# Minibinder variants against a Moraxellaceae glycosyltransferase

The target is a glycosyltransferase family 4 protein from Moraxellaceae.

Target sequence: MKKILHIITGLNDGGAEGVLARMCLLEPEQHIVISLMDMGKYGSILEQGGVKVYCLNLNPSKIDLKKTIELYSLIRSIKPTIVQTWMYHADFLGGMVAKIAGVPKIFWGIRHSNLSKGTIKKSTYFIMKMCAILSYFIPKKIISCSRDAIESHKNQGYVKNKFELIQNGYDLNKFRPLLDQKIKFNYKKPVIAMVARYDVQKDHQNLLQALSILKSKDTYFHTVLVGTGMTEDNKELMELISLNNLKLNEDITLYGRCNDIPALMNAIDLHVLSSLGEAFPNVLAEAMACGIPCVSTDVGDAREIIDKYGWIVPAQNSIKLADAISAALSELQFKPTDWHARKNDCVMHIQNNFEIHTMIQKYHRIWES

Starting binder sequence: MSRFERDLANFVDIMQRLRDLYFNDDELSDDEFDDNDLRGRGPALRPVQRDLFDFLRDVFPDDFDDDIDDVFG

A model of the two together, with the target as the first chain:
Amino acid sequence: MKKILHIITGLNDGGAEGVLARMCLLEPEQHIVISLMDMGKYGSILEQGGVKVYCLNLNPSKIDLKKTIELYSLIRSIKPTIVQTWMYHADFLGGMVAKIAGVPKIFWGIRHSNLSKGTIKKSTYFIMKMCAILSYFIPKKIISCSRDAIESHKNQGYVKNKFELIQNGYDLNKFRPLLDQKIKFNYKKPVIAMVARYDVQKDHQNLLQALSILKSKDTYFHTVLVGTGMTEDNKELMELISLNNLKLNEDITLYGRCNDIPALMNAIDLHVLSSLGEAFPNVLAEAMACGIPCVSTDVGDAREIIDKYGWIVPAQNSIKLADAISAALSELQFKPTDWHARKNDCVMHIQNNFEIHTMIQKYHRIWES
Amino acid sequence: MSRFERDLANFVDIMQRLRDLYFNDDELSDDEFDDNDLRGRGPALRPVQRDLFDFLRDVFPDDFDDDIDDVFG
């Protein structure tokens, strides 16, 4: 059985790393993973699941000939017929080294869509522009999870005719409507949440401004912020909460990191994403798979994930975000039959369009071409 | 040094020279990235870009085609 060699920048806790890990763990005998950096979060998980993992411990801030030769030697010893790279640095270095090593089929993976001001480092921009040039030579196909990412990269000078869309797939045995979960919120009012790390791309200020508007209208709900940085230790977040006249533990709860996202999703009534930019916002599909309707800004593929079963608003418009949240809460309160139908439609939409084996099958079709 | 090690070394050298030209003006802002961020450095970039193109043609001649000349010519 021929194995697929994956080369990824690192195995830390991120969306691309998670997709790679989920794919490999469902077919562990078919996959080998090289991390350019260290084991990260997913390296030991992959090994425990039977996936062979190698780490190069590269310094991402420099181009190291010794490590480049080490990567070459490793690829030659593995003798892969298919290489799939993930993210810019692996596309660039892993792709070039694999090409020089004589790998006949090289596939790139682009997971980043937001190239707007203040969102990309100069070093990452340089690598992206080098990838644009090399896209004509190295990859047979360039796989991305979102239509916005594909168009953004074509506009940056990537070859136009090698892109393939493979949207993310989800484990629907894990993300589903569940009863009797360990996570429960006893606020006796609707609970809305945003599940996201604290980051400029997630635009928590947009959400907090919308919550301030809703509070000024005496709207009946509680908000829970979940993710890395959702703690009182985050002084910038605490300042934003105060500036928007929100009271901690009265209007808004900072939950911090959650290790059981399916249980969390099943504990809330509405998920809200306020992001400035996304490629394929996994959190929306995960919430909907659990039967939780979403409000989202119109970023990346958010509109396709939500379809007609939630609310889409412009980014950076807290008034329209507040209006959408208010509309959702009004349906929940005053039209419970419609709300129940919407929850079921969310589940069916994800089951029909974003199931993980469908995603894996699409990858295998591209690799076999 | 084997042929493949020489090819890797040449690639690394070309990339380092491009990186050095790209970042020799520390006044560039992340907020203003585009091709024009390299103001006044076009003449210095063209020889290194040609070296990259020649490297790609020499190492991967079967992958070289006229569409690439149209894009980078």
């Amino acid at each position: 059985m021929k194995k697929i060699l994956h080369i990824i920048t690192g195995l830390n806790d991120g969306g691309a790393e998670g997709v790679l890990a989920r794919m490999c763990l469902l077919e562990p005998e078919q996959h080998i993973v090289i991390s350019l950096m260290d084991m990260g979060k997913y390296g030991s998980i992959l090994e425990q699941g039977g996936v062979k993992v190698y780490c190069l411990n590269l310094n991402p801030s420099k181009i190291d000939l010794k490590k480049t030769i080490e990567l070459y030697s490793l690829i030659r010893s593995i003798k892969p017929t298919i290489v799939q790279t993930w993210m810019y640095h692996a596309d660039f270095l892993g792709g070039m080294v694999a090409k020089i090593a004589g790998v006949p089929k090289i596939f790139w993976g682009i997971r980043h869509s937001n190239l707007s001001k203040g969102t990309i480092k100069k070093s990452t921009y340089f690598i992206m522009k080098m990838c644009a040039i090399l896209s004509y030579f190295i990859p047979k196909k360039i796989i991305s999870c979102s239509r916005d990412a594909i168009e953004s990269h074509k506009n940056q000078g990537y070859v136009k005719n090698k892109f393939e869309l493979i949207q993310n797939g989800y484990d629907l045995n894990k993300f589903r409507p569940l009863l009797d979960q360990k996570i429960k919120f006893n606020y006796k009012k609707p609970v809305i949440a945003m599940v996201a790390r604290y980051d400029v791309q997630k635009d928590h200020q947009n959400l907090l401004q919308a919550l301030s508007i809703l509070k000024s209208k005496d709207t009946y709900f509680h908000t829970v912020l979940v993710g890395t940085g959702m703690t009182e230790d985050n002084k910038e977040l605490m300042e934003l909460i105060s500036l928007n006249n929100l009271k901690l533990n009265e209007d808004i709860t900072l939950y911090g990191r959650c290790n059981d996202i399916p249980a969390l999703m099943n504990a809330i009534d509405l998920h809200v994403l306020s992001s400035l930019g996304e490629a394929f916002p996994n959190v929306l599909a995960e919430a909907m798979a659990c039967g939780i309707p979403c409000v989202s800004t119109d970023v990346g593929d958010a509109r396709e994930i939500i379809d007609k079963y939630g609310w889409i608003v412009p980014a950076q418009n807290s008034i329209k975000l507040a209006d959408a949240i208010s509309a959702a809460l009004s349906e929940l309160q005053f039209k419970p039959t419609d709300w129940h139908a919407r929850k079921n439609d969310c589940v069916m939409h994800i089951q029909n369009n974003f199931e993980i084996h469908t995603m894996i099958q699409k990858y295998h079709r591209i690799w076999e071409s | 040094m084997s042929r493949f090690e020489r090819d890797l070394a040449n690639f690394v050298d070309i990339m380092q020279r491009l990186r050095d030209l790209y970042f020799n003006d520390d006044e560039l802002s992340d907020d203003e990235f585009d091709d024009n961020d390299l103001r006044g450095r076009g003449p210095a970039l063209r020889p290194v870009q040609r070296d990259l193109f020649d490297f790609l043609r020499d190492v991967f001649p079967d992958d070289f085609d006229d569409d690439i000349d149209d894009v980078f010519g």

All structures and binding outcomes here are computed predictions, and none has been measured in an experiment.

## Trial 1: Y22F and F33W

Y22F in binder helix 1 and F33W in helix 2 together leave predicted affinity level with the starting design, which remains the reference. Without its hydroxyl, residue 22 keeps target F126 but trades target Y125 for K122 and S123. The larger W33 holds on to target K122 and Y125, extends to K117 and K121, and forms a backbone hydrogen bond with K117. Elsewhere, binder helix 3 gains contacts while helix 1 loses some, so the changes may offset one another.

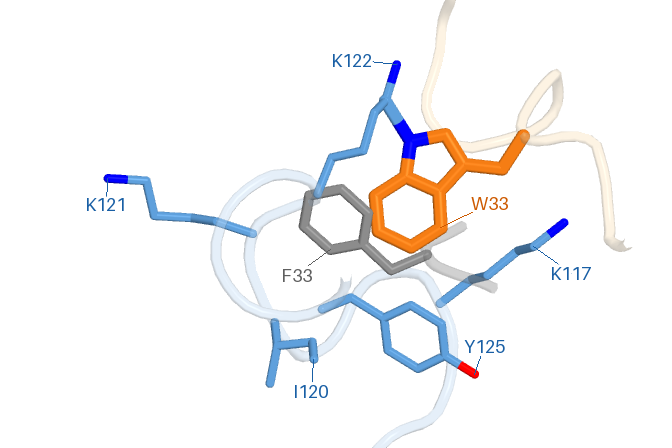
F33W near target K117, K121, K122 and Y125, with the old binder superposed on the new pose, the old side chain gray, the new one orange and target residues blue. Each close-up shows one of several predicted models, with close polar atoms joined by dashes; the discussion ignores those that don't recur across predictions.

## Trial 2: S29D

The calculation is indifferent to S29D, in the loop before binder helix 2, and the edit is not kept. Serine only grazes target K122, and aspartate stays at the fringe of target S61, K121, K122 and S123. Binder E27 gains a salt bridge to target K122, but extra negative charge near these lysines brings no evident benefit.

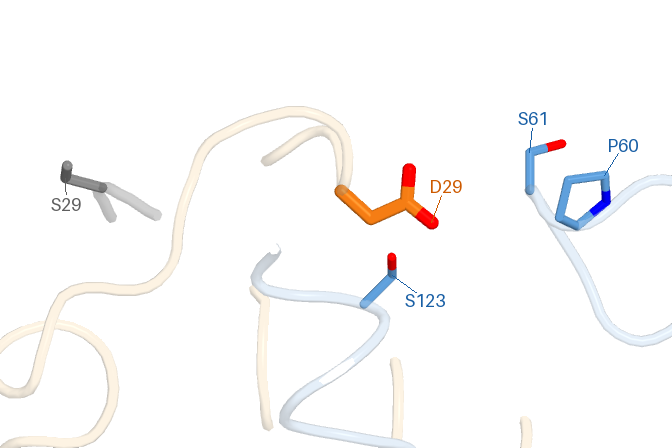
S29D beside target P60, S61 and S123, with the old binder aligned to the new pose.

## Trial 3: D63A

Predicted affinity holds steady with D63A, in the loop between binder helices 3 and 4, so the reference stands. Alanine gives up the salt bridge to target K99 and rests against target F137 instead, while several other contacts shift. The bridge appears dispensable, perhaps because an exposed ion pair gains little over the same charges in water.

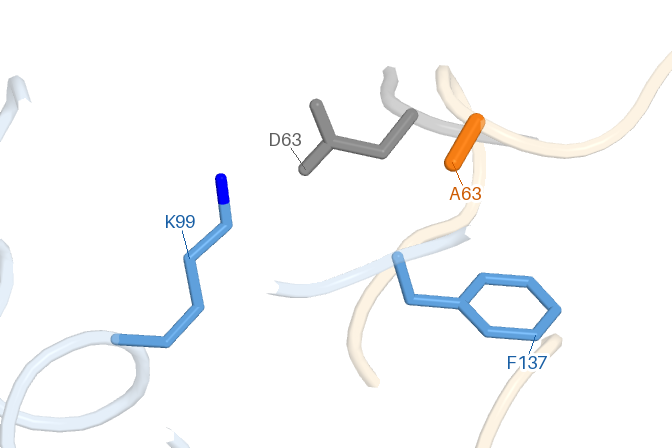
D63A with target K99 and F137.

## Trial 4: L56K

L56K, in binder helix 3, is strongly disfavored by the calculation and is dropped. Leucine lies against target L134 and F137, both nonpolar. The lysine variant cannot be placed reliably on the target, so its contacts are unknown. A likely cause is the cost of stripping water from a charged group and burying it against a greasy surface.

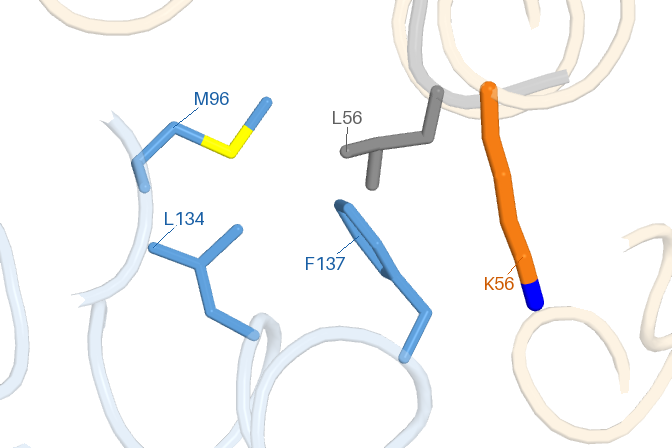
L56K with target M96, L134 and F137.

## Trial 5: F33D

With F33D in binder helix 2, predicted affinity is about that of the reference, which is retained. The phenylalanine ring leans on target K122 and Y125, whereas aspartate finds no lasting partner. Since removing the ring is tolerated, and enlarging it alongside Y22F also makes no difference, position 33 seems to contribute little.

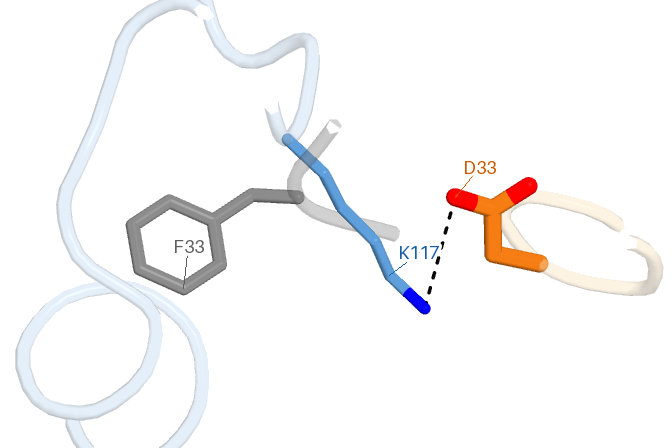
F33D near target K117, with the old binder overlaid on the new pose.

## Trial 6: F60Y

F60Y, in the loop after binder helix 3, is predicted to weaken binding and is set aside. Phenylalanine nestles among target M96, K99 and I100, but the tyrosine variant yields no trustworthy arrangement to compare. The only chemical difference is a hydroxyl, which suggests that this largely nonpolar site lacks either the room for it or a hydrogen bond partner.

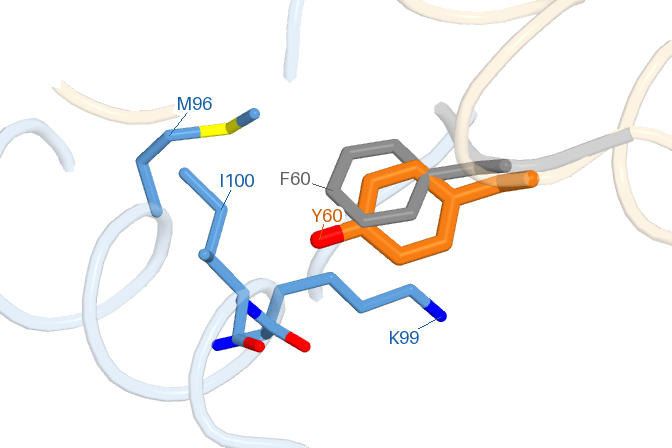
F60Y with target M96, K99 and I100.

## Trial 7: L18F

The calculation neither favors nor disfavors L18F in binder helix 1, and leucine stays. Both side chains meet target F126 and M130, and binder F53 picks up target F137 in the variant. The site appears to accept either hydrophobic residue, with the ring reaching no partner that leucine misses.

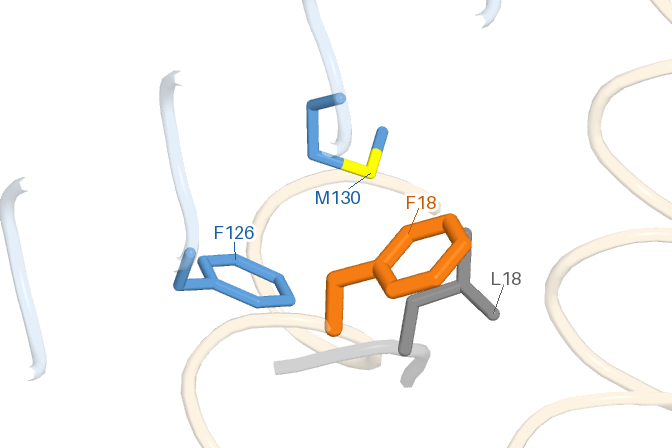
L18F with target F126 and M130.

## Trial 8: F4P

Predicted affinity is higher with F4P, near the start of binder helix 1, and this variant becomes the reference. Phenylalanine touches target Y72 and I100, while proline keeps only Y72. Binder L8 also loses target I69, so the contacts do not explain the gain. Proline is often well suited to the first turn of a helix, and its rigid backbone may help here.

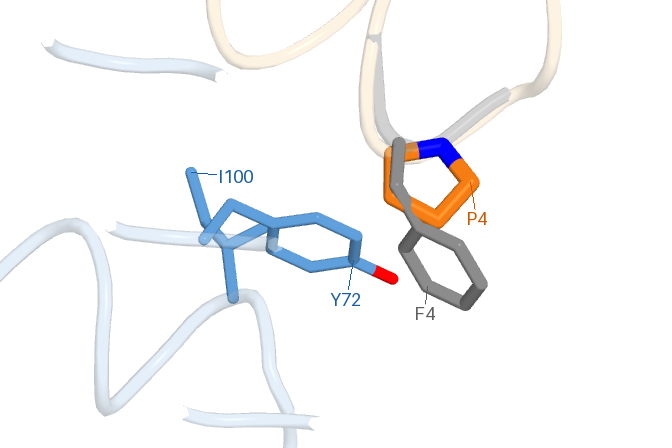
F4P with target Y72 and I100.

## Trial 9: R19Y

R19Y, in binder helix 1, makes no appreciable difference to predicted affinity and is not carried forward. In the reference, arginine donates a hydrogen bond to the backbone of target S61 and lies along target F126. Tyrosine preserves only the F126 contact. Either the hydrogen bond is worth little or the aromatic ring makes up for it.

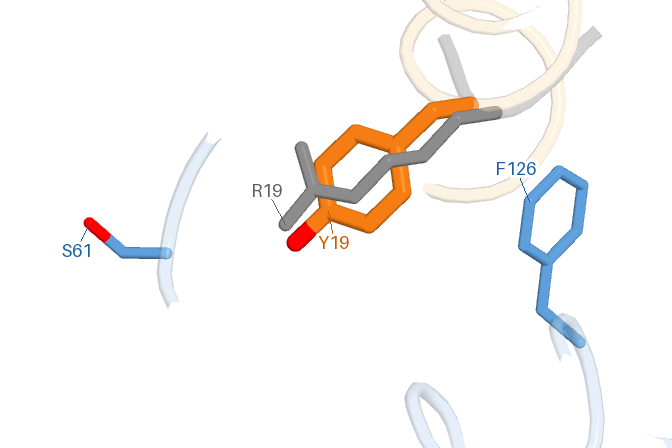
R19Y with target S61 and F126.

## Trial 10: V71R

Predicted binding is essentially unchanged by V71R in binder helix 4, so valine remains. Valine has no persistent target contact in this reference, whereas the longer arginine lies against target Y136 and hydrogen bonds to it. The new interaction may only repay the cost of immobilizing a flexible, well-hydrated side chain.

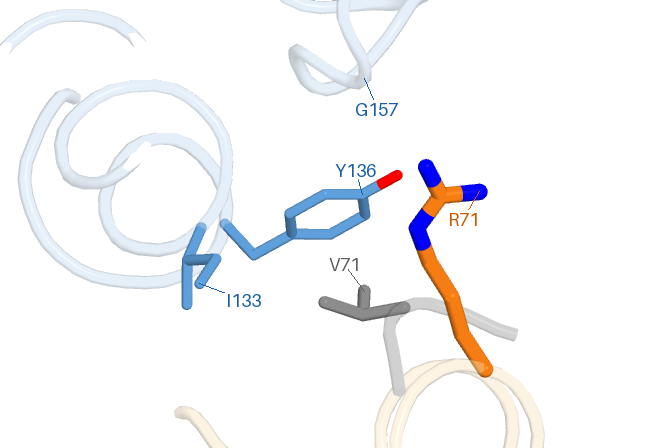
V71R with target I133, Y136 and G157.

## Trial 11: D34F

The calculation favors D34F in binder helix 2, and the edit joins F4P in the reference. Aspartate merely brushes target Y125, but phenylalanine spreads across target Y125, F126, K129 and M130. Aromatic rings, methionine and the hydrocarbon stem of lysine offer a surface better suited to a phenyl ring than to a carboxylate. Covering it plausibly accounts for the gain, even though binder F23 and F33 lose contacts nearby and the bridge from binder D63 to target K99 disappears.

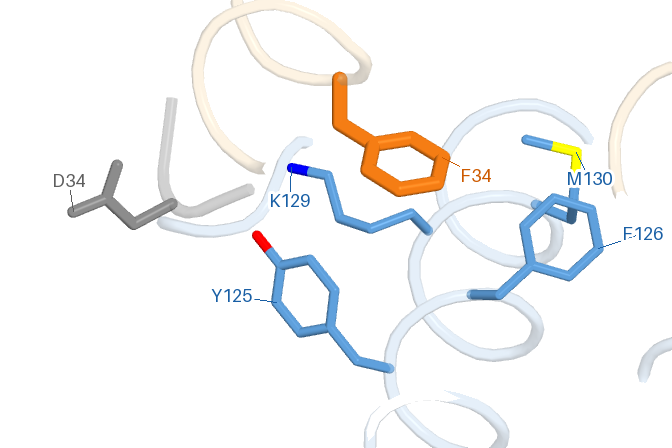
D34F among target Y125, F126, K129 and M130, with the old binder superposed on the new pose.

## Trial 12: D70L

D70L, in binder helix 4, lowers predicted affinity and is discarded. Neither side chain engages the target consistently. Farther away, binder D30 and D31 gain salt bridges to target K122 and K117, respectively, while binder L8, Y22 and D30 lose packing contacts. These shifts give no clear explanation, although replacing a charge with a leucine that has no target surface to cover may be unfavorable for the binder itself.

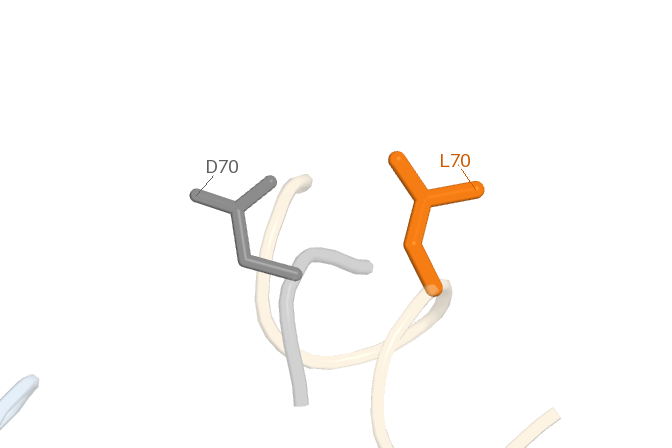
D70L with the old binder aligned to the new pose and no target residue near enough to show.

## Trial 13: F23Y and F34V

Together, F23Y in binder helix 1 and F34V in helix 2 are predicted to weaken binding, and neither is kept. Residue 23 retains target S123 but lets go of K122. Valine at 34 reaches only target Y125, giving up F126, K129 and M130. The smaller side chain's poorer coverage is a plausible cause, as is valine's lower preference for helices, but the paired edits prevent assigning the loss to either one.

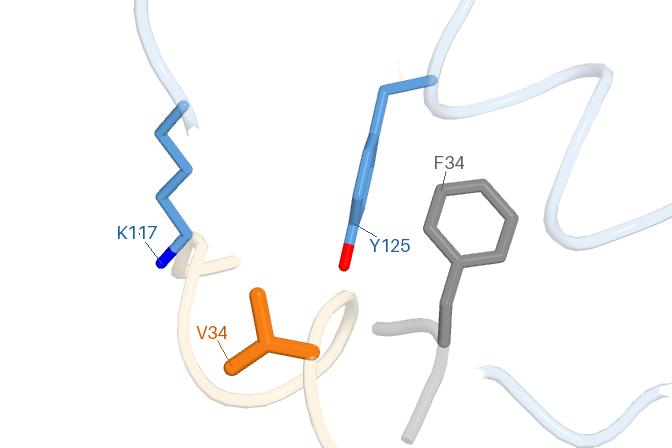
F34V near target K117 and Y125, with the old binder overlaid on the new pose.

## Trial 14: F34W

Predicted affinity is lower with F34W, so the reference keeps phenylalanine. Tryptophan still meets target Y125 and adds a backbone hydrogen bond there, but it contacts target K117, I120 and K122 in place of F126, K129 and M130. The bulkier indole may not fit the surface that the phenyl ring occupies. Aspartate and valine also miss that surface, suggesting that where this side chain lands matters more than its size alone.

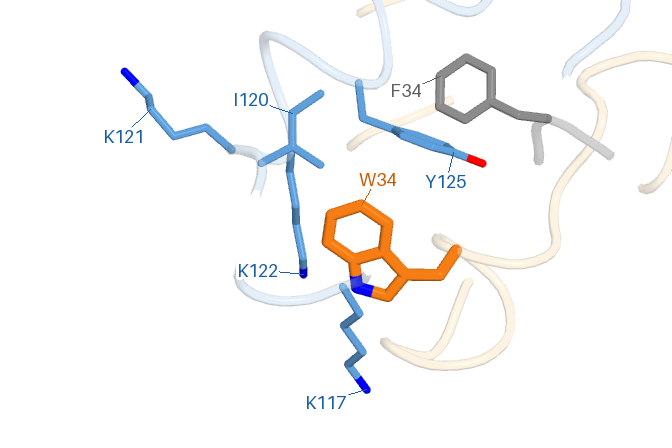
F34W beside target K117, I120, K121, K122 and Y125, with the old binder fitted to the new pose.

## Trial 15: F23L and D25N

The combination of F23L in binder helix 1 and D25N in the following loop is predicted to strengthen binding, and both edits enter the reference. Leucine keeps the contact with target K122 and releases S123. D25 has no stable partner, and the neutral asparagine only skims target K122. Binder D63 also regains its bridge to target K99, though that bridge seemed dispensable in trial 3. These modest changes leave the gain unexplained, and neither edit can be credited alone.

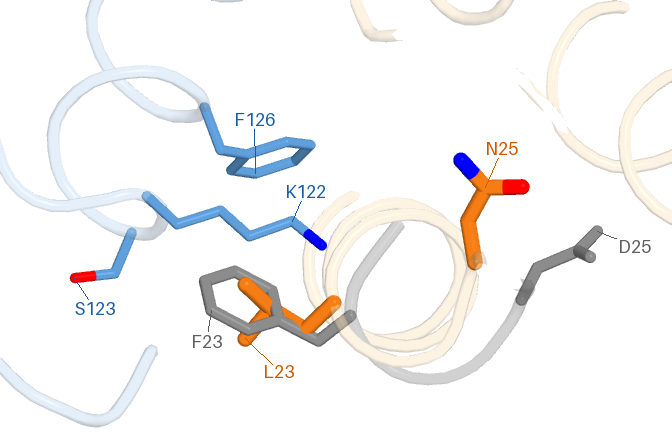
F23L and D25N with target K122, S123 and F126.

## Trial 16: L8N

With L8N in binder helix 1, predicted affinity is far lower, and the edit is rejected. Leucine sits in a mostly hydrophobic pocket formed by target T68, I69, Y72, V97 and I100. Asparagine makes only a glancing contact with Y72, and the binder adopts a different pose. Because the two side chains are broadly similar in shape, the polar amide is the likely problem, and L8 appears to anchor this end of the helix.

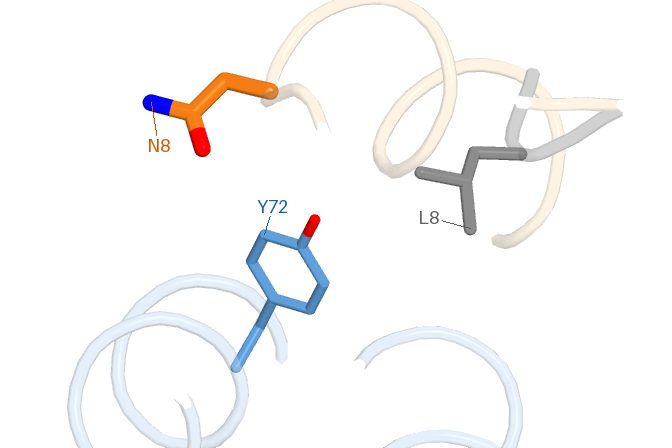
L8N near target Y72, with the old binder superposed on the new pose.

## The design with F4P, F23L, D25N and D34F

The best design overall is the reference from trial 15. Its predicted affinity is far higher than that of the starting design, and its interface is modelled with confidence.

Final binder sequence: MSRPERDLANFVDIMQRLRDLYLNNDELSDDEFFDNDLRGRGPALRPVQRDLFDFLRDVFPDDFDDDIDDVFG

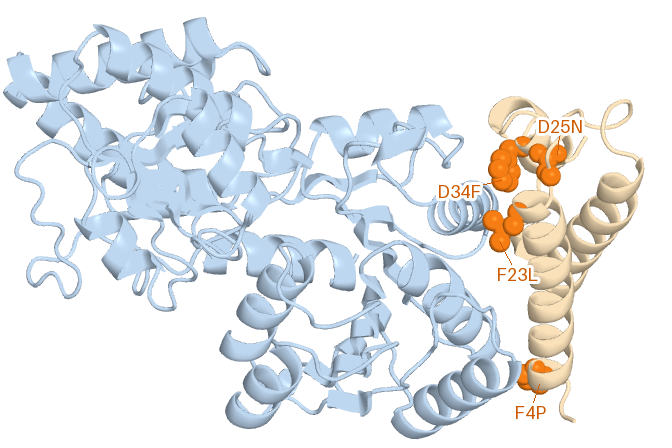
The whole final complex, with the target pale blue, the binder pale orange and the side chains that differ from the start as orange spheres.

## What the predictions favor against this target

The predictions favor well-fitted nonpolar side chains on the target's hydrophobic helical surface. The clearest preferences are for leucine at binder position 8, in the pocket around target Y72 and V97, and leucine at 56, against target F137. Phenylalanine is favored at binder position 60, beside target M96 and K99, and at 34, across target Y125, F126, K129 and M130. Binder F11, V12, M15, F64, I68 and F72 extend this nonpolar face, although no trial tests them. The calculation also prefers proline at binder position 4 and the pairing of L23 with N25, for reasons the contacts do not reveal.

The changes to avoid most, by these predictions, are a polar side chain at binder position 8 and a charge at 56. A hydroxyl at 60, tryptophan at 34, the F23Y and F34V pair, and leucine in place of D70 are also disfavored. Binder positions 18, 19, 29, 33, 63 and 71 tolerate the substitutions tried, and adding hydrogen bonds or salt bridges at the edge of the interface does not by itself raise predicted affinity.